A threonine stands on a helix of xanthine phosphoribosyltransferase from Alphaproteobacteria, with hydrophobic side chains beside it and glutamates farther out. This was the site addressed by a helical minibinder of 94 residues. Every structure and binding effect described here was predicted by computer, and none was measured.

Target sequence: MNKPSTFRETRPVSWQDVHRDSLALAGKLATEGPWHTIAAITRGGMTPAQILAIELGIRHVETIGIASYEGRDQGPPRILKACEGSGEGWLVVDDIVDTGATAEIVRTMLPEACLVAIYVKPDGEPLVDHYVTEIPQDVWIEFPWNQPATKG

Starting binder: DDEDSLTKEELEKLADLIVDDPDKFKKKAKKLLKLLFGKKVVDAIIDLMIDKAKKYGKEQIYKKLEQVLNNKFKRASKKTKKEVKKIFKELNKE

Modelled complex:
């Protein structure tokens, strides 16, 4: 459990919460499009992207690799794997958009793509096209994939 | 005197610089790009633009610059717009 000390609250999210909210996001997206490609922002976007791809019938799946150099120490983001094109007809998927730094990079990389997330914080909200729930800026979301790998 | 958008000449100067001398682009454009995108992401944005110019050439990077930079410039504060224009004037003197 890796809670940053600067947050007021930690809010756990279960695998079932992620599944339910990803399905809700799919419902919003089904009335738009057409969509022909999903790109997951690795790693957090991979789970919701898999769910969306199945629900929307999208077979072409890509990844966008964007990393911080030092997890807890704020290094500039670094592009590990980019995608090509304008992004027309693409869904780009993240788990949460916080400050919008990753979203700025995606908007430059694929300016016509539709950027979606399960959760968004106020600083990132203007850069996201669709989301399920807005989370206060000072709340830490503990996703289920951030748990230790050991069983128990 | 179009303070609400970047001119064709300004965008062409950047496109030329990226294609002809990407190291000089990194040095000269970093302050301008920090003003528009912020310090946190500026190096990633620079690398993305250079990569696109290498793969697609001048015409495509010009179109990308026009699309992306003008949108950011139009939304920038009046103070930021003035500083960005000042930097372009310095670039054009070289």
């Amino acid at each position: 459990m890796n809670k940053p000390s600067t947050f007021r609250e930690t809010r756990p999210v279960s695998w079932q919460d992620v599944h339910r909210d990803s399905l809700a996001l799919a419902g919003k997206l089904a009335t738009e499009g057409p969509w022909h490609t999903i790109a997951a922002i690795t790693r957090g976007g991979m789970t919701p992207a898999q769910i969306l791809a199945i629900e929307l019938g999208i077979r072409h799946v890509e990844t966008i690799g964007i990393a911080s150099y030092e997890g807890r120490d704020q290094g500039p983001p670094r592009i590990l794997k980019a995608c090509e094109g304008s992004g027309e007809g693409w869904l780009v998927v993240d788990d949460i958009v916080d400050t919008g730094a990753t979203a700025e990079i995606v908007r430059t990389m694929l300016p016509e793509a539709c950027l979606v997330a399960i959760y968004v914080k106020p600083d990132g909200e203007p850069l996201v096209d669709h989301y399920v729930t807005e989370i206060p800026q000072d709340v830490w979301i503990e996703f289920p994939w951030n748990q230790p790998a050991t069983k128990g | 005197d179009d303070e609400d958008s970047l001119t064709k000449e300004e965008l062409e100067k950047l496109a030329d610089l990226i294609v002809d001398d990407p190291d000089k682009f990194k040095k000269k454009a970093k302050k301008l790009l920090k003003l528009l995108f912020g310090k946190k992401v500026v190096d990633a944005i620079i690398d993305l633009m250079i990569d696109k110019a290498k793969k697609y050439g001048k015409e495509q990077i010009y179109k990308k610059l026009e699309q992306v930079l003008n949108n950011k410039f139009k939304r920038a504060s009046k103070k930021t717009k003035k500083e960005v224009k000042k930097i372009f004037k310095e670039l054009n003197k070289e």

The binder's third helix lay across target I79, I105, T108 and M109, while its fourth reached target E104 and P111. Each candidate was made from the best design so far and compared with it. All mutations are in the binder.

## Candidate 1: I45Q

Binder I45 packed against target I105 and T108. With glutamine there, predicted affinity decreased, and the complex could not be modelled reliably. A polar amide probably suited this hydrophobic contact poorly.

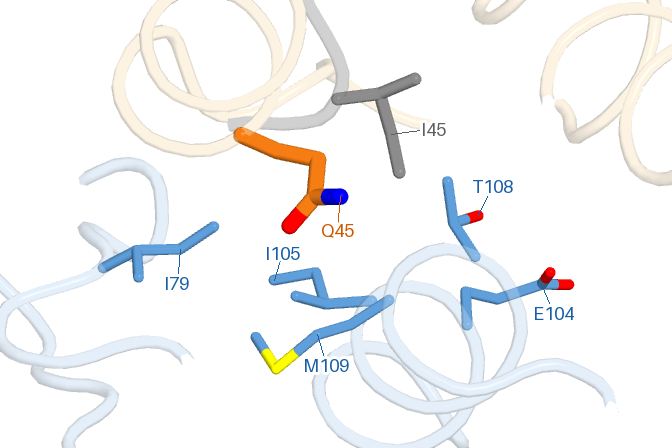
I45Q laid onto the earlier pose near I105 and T108, with the old side chain gray, the new one orange and target residues blue. Here and below, any dashes link polar atoms that lie close in one sampled model; the text counts only contacts that most of the models share.

## Candidate 2: F37G and A44V

F37 grazed target E104 and T108, and A44 rested on target I79 and I105. The modelled interaction got weaker, with no dependable pose. Glycine may have loosened the second helix, or valine may have crowded the interface.

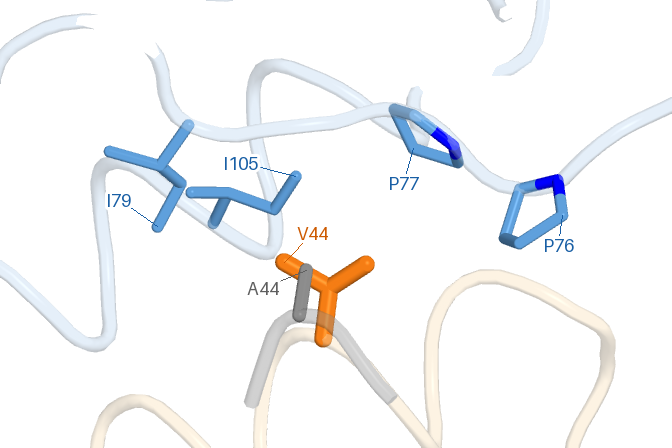
A44V with target P77, I79 and I105.

## Candidate 3: K40Y and I45R

K40 touched target A101, and I45 lay on target I105 and T108. The pair gave a predicted loss and left the binder's placement uncertain. Arginine, like glutamine, may be too polar for position 45, though tyrosine could share the blame.

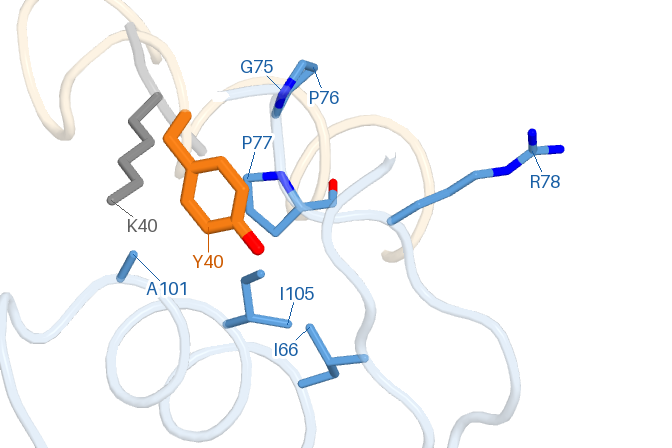
K40Y laid onto the earlier pose near target P77 and A101.

## Candidate 4: K64L

K64, on the fourth helix, only brushed target G85, T108, M109 and P111. Predicted affinity increased greatly, and this became the best design so far.

L64 packed on target P111, probably because leucine offers the proline ring a nonpolar partner without burying a charge. Elsewhere, binder M49 met target T108, and binder Y56 and R75 hydrogen-bonded to the backbones of target G85 and P126, respectively. Binder A44 lost its packing on target I79, as did Y56 on target E84.

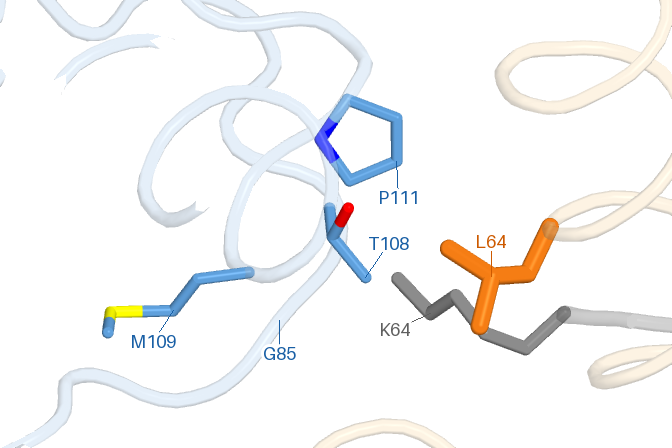
K64L with target T108, M109 and P111.

## Candidate 5: V68W and R75Y

V68 lightly touched target R107, T108 and P111, while R75 bonded to the target backbone at P126. The modelled interaction got weaker. W68 packed on target T108 and bonded to its backbone, but Y75 found no lasting partner and binder L64 left target P111. The new contacts apparently did not repay those lost.

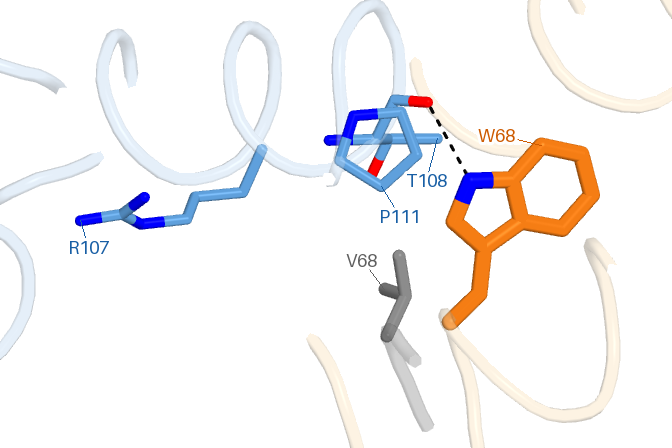
V68W with target R107, T108 and P111.

## Candidate 6: F37L and V68N

F37 now packed on target E104, and V68 skimmed target R107, T108 and P111. A large predicted loss followed. N68 bonded to the backbone of target R107, but L37 hardly reached target E104, and binder M49, L64 and R75 lost contacts. One added hydrogen bond seems to have been poor compensation.

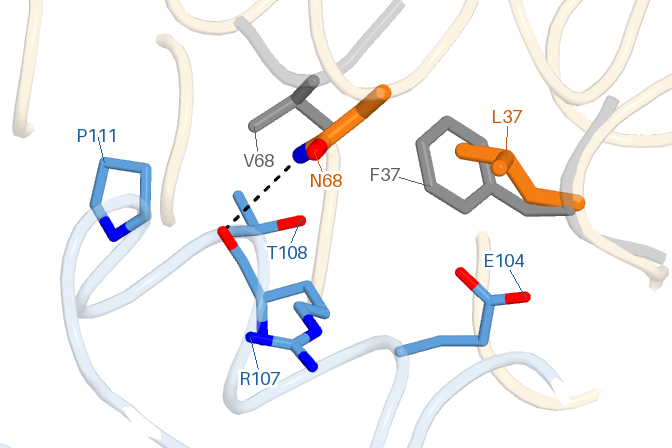
V68N and F37L with target E104, R107, T108 and P111.

## Candidate 7: R75Y

This mutation alone replaced the arginine bonded to the backbone of target P126. Predicted affinity decreased sharply. Y75 made no persistent contact, suggesting that arginine's reach and hydrogen-bond donors mattered here. Candidate 5's loss was smaller, so V68W may have cushioned it.

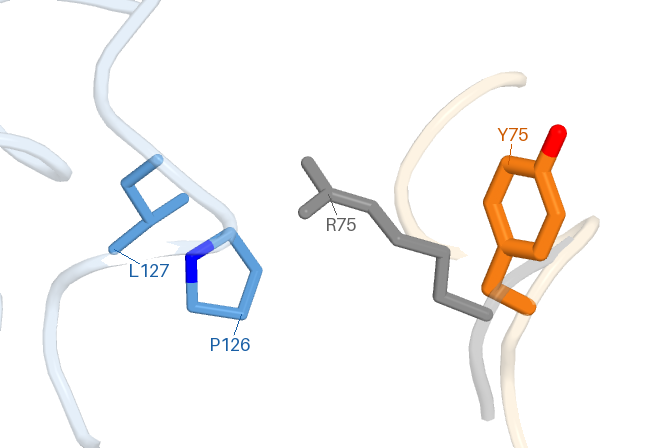
R75Y with target P126 and L127.

## Candidate 8: K55Y and R75V

K55 packed against target E84 and formed a salt bridge with it, while R75 held the backbone of target P126. The modelled interaction became much weaker. Y55 only grazed the glutamate, and V75 kept no contact. Both positive charges were gone, but their separate costs could not be told apart.

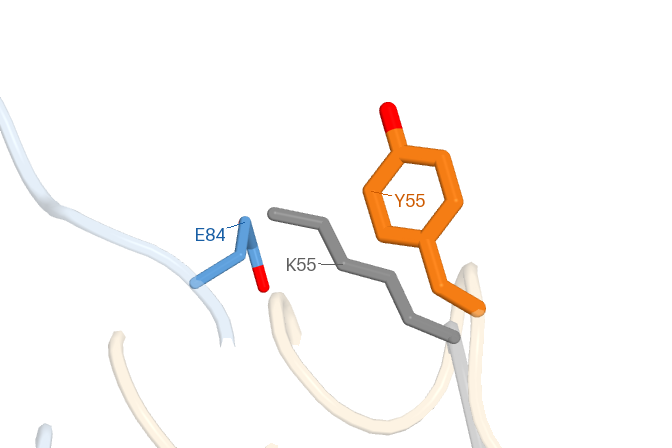
K55Y with target E84.

## Candidate 9: M49I and Y56F

M49 lay on target T108, and Y56 hydrogen-bonded to target E84 and the G85 backbone. Predicted affinity decreased. I49 scarcely reached the threonine, and F56, lacking a hydroxyl, lost both bonds. Binder K52 and L64 also lost packing, so the cost may have been spread across the interface.

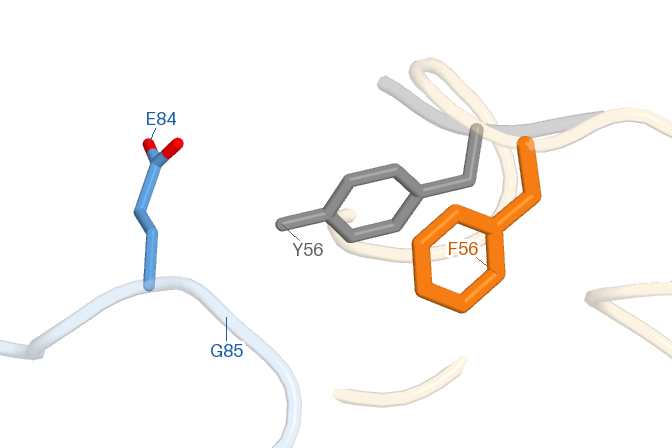
Y56F with target E84 and G85.

## Candidate 10: L48I and N92I

L48 packed on target I79, T108 and M109, whereas N92, on the fifth helix, had no stable target contact. The pair brought a predicted gain and was carried forward.

I48 kept all three partners and added target I105, while I92 stayed out of contact. Binder V41 gained target I105 as I45 lost it, and R75 lost its backbone bond. A better hydrophobic fit at 48 is plausible, although an indirect effect of N92I cannot be excluded.

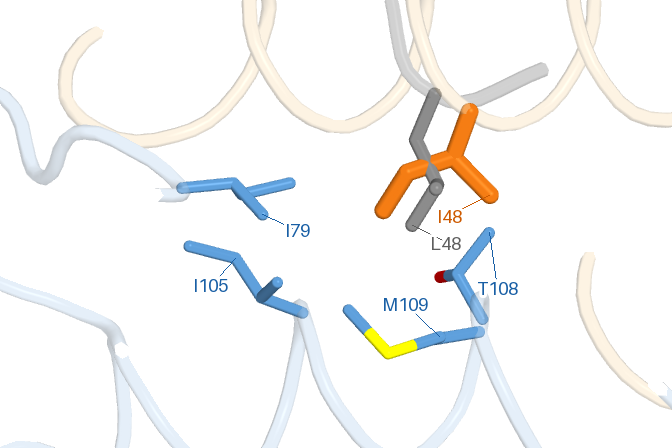
L48I with target I79, I105, T108 and M109.

## Candidate 11: V41Y and L64I

V41 nestled against target P77, A101 and I105, and L64 against target T108 and P111. Predicted affinity decreased steeply, and no trustworthy pose emerged. Tyrosine may have been too large, or isoleucine's earlier branching may have spoiled the fit at 64.

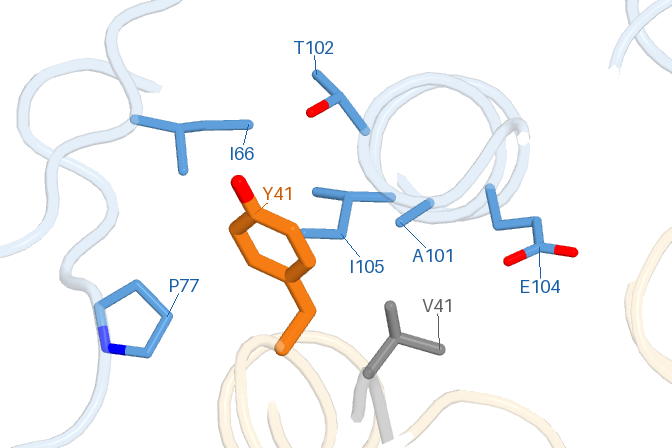
V41Y with target P77, A101 and I105.

## Candidate 12: A44M and V68A

A44 touched target I105, and V68 now packed on target T108. The result was a large predicted loss. M44 spread across target P77, R78, I79 and I105, but A68 lost contact and binder I48 left target I105 and M109. Methionine may have wedged the surfaces apart while alanine left a gap.

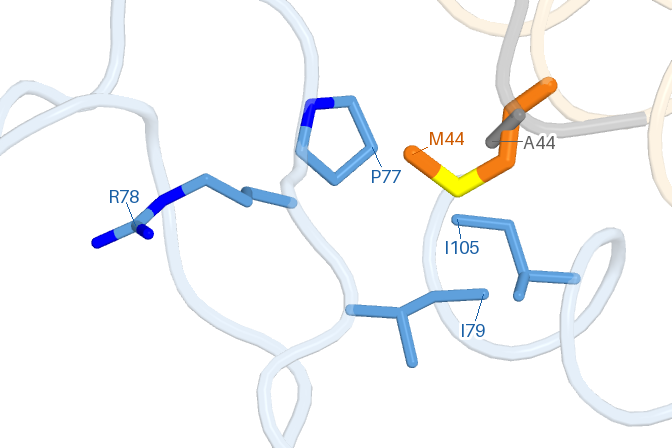
A44M with target P77, R78, I79 and I105.

## Candidate 13: K40S and Y56E

K40 lay along target Q74, G75 and P77, while Y56 bonded to target E84 and G85. The modelled interaction weakened. S40 made only glancing contacts, and E56 kept the G85 backbone bond but not the bond to target E84. Shortening one side chain and placing an acid near another acid could both have hurt.

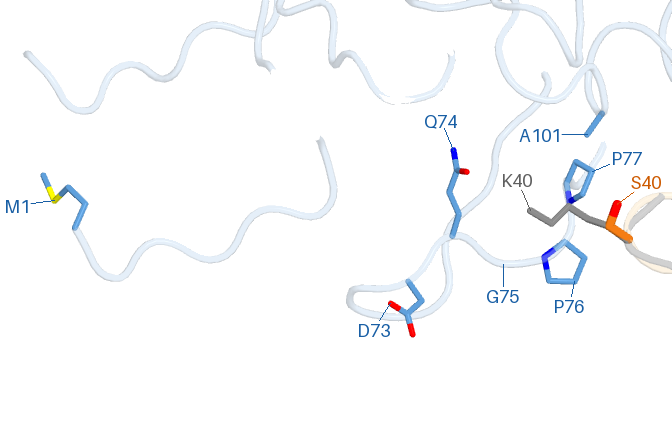
K40S with target Q74, G75, P76 and P77.

## Candidate 14: F37N and Q67K

F37 brushed target E104 and T108, and Q67 hydrogen-bonded to target E112. Predicted affinity decreased greatly. N37 bonded to target E104, and K67 packed on target P111 and E112, forming a salt bridge with the latter. These attractive contacts do not explain the result, though binder I48, K55 and Y56 each lost an interaction.

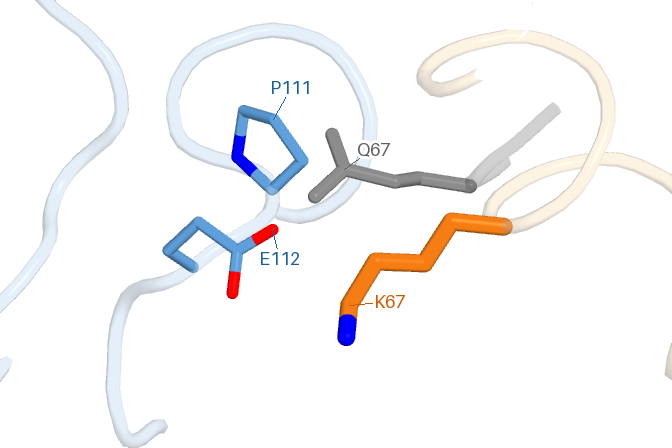
Q67K with target P111 and E112.

## Candidate 15: I45F and L65I

I45 packed on target T108, while L65 had no regular target contact. The modelled interaction got far weaker, and the binding arrangement was uncertain. Position 45 may need a particular shape as well as hydrophobicity, or L65I may have disturbed the binder's own packing.

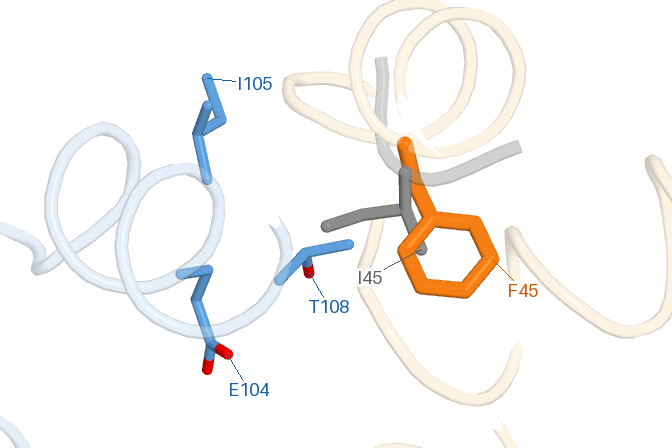
I45F with target E104, I105 and T108.

## Candidate 16: Q67K and K72N

Q67 bonded to target E112, and K72 packed on target E104 and formed a salt bridge with it. Predicted affinity increased, and both mutations were kept.

K67 again paired with target E112 and packed on P111. N72 hydrogen-bonded to target E104 and R107, as an amide can both donate and accept, and binder R75 took over the salt bridge to E104. Binder I48 lost target I105. The contrast with candidate 14 suggests that F37N was costly, K72N was helpful, or both.

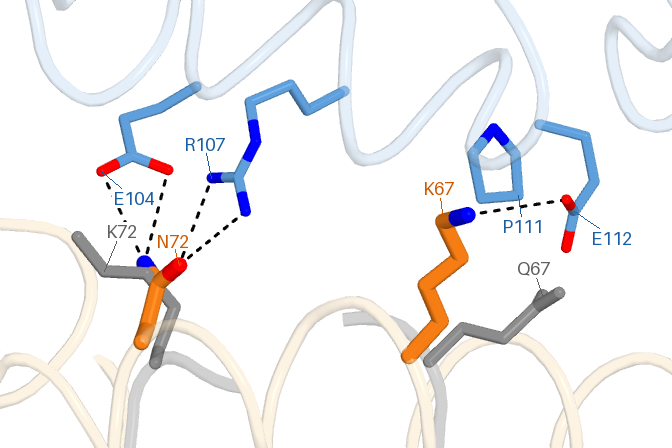
Q67K and K72N with target E104, R107, P111 and E112.

## Candidate 17: L36E and L64N

L36 just reached target E104, and L64 packed on target T108 and P111. There was a large predicted loss, without a credible pose. Glutamate may have been repelled by target E104, and asparagine gave up leucine's nonpolar surface.

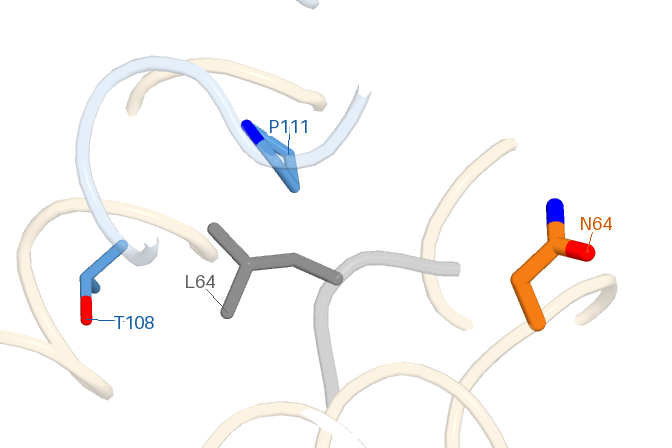
L64N laid onto the earlier pose near target T108 and P111.

## What the predictions favor

Candidate 16 was the best overall, carrying L48I, K64L, Q67K, K72N and N92I. Its interface was modelled with confidence, and its predicted affinity was far above that of the start.

Final binder: DDEDSLTKEELEKLADLIVDDPDKFKKKAKKLLKLLFGKKVVDAIIDIMIDKAKKYGKEQIYKLLEKVLNNNFKRASKKTKKEVKKIFKELIKE

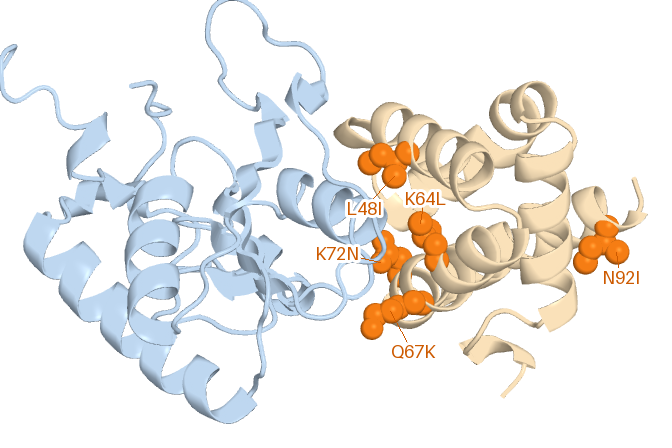
The final complex, with the target pale blue, the binder pale orange and mutated side chains as orange spheres.

The predictions favored a hydrophobic center around target I105, T108 and P111, covered by binder V41, A44, I45, I48, M49, L64 and V68. Leucine at 64 was the one improvement isolated by a single mutation.

At the rim, they favored complementary polar groups: binder K55 and Y56 for target E84, K67 for target E112, N72 for target E104 and R107, and R75 for target E104.

They argued against glutamine at 45 and tyrosine at 75. With less certainty, because the mutations came in pairs, they also disfavored bulkier residues at 41, 44 and 45, a polar residue at 64, and losing F37 or the tyrosine at 56.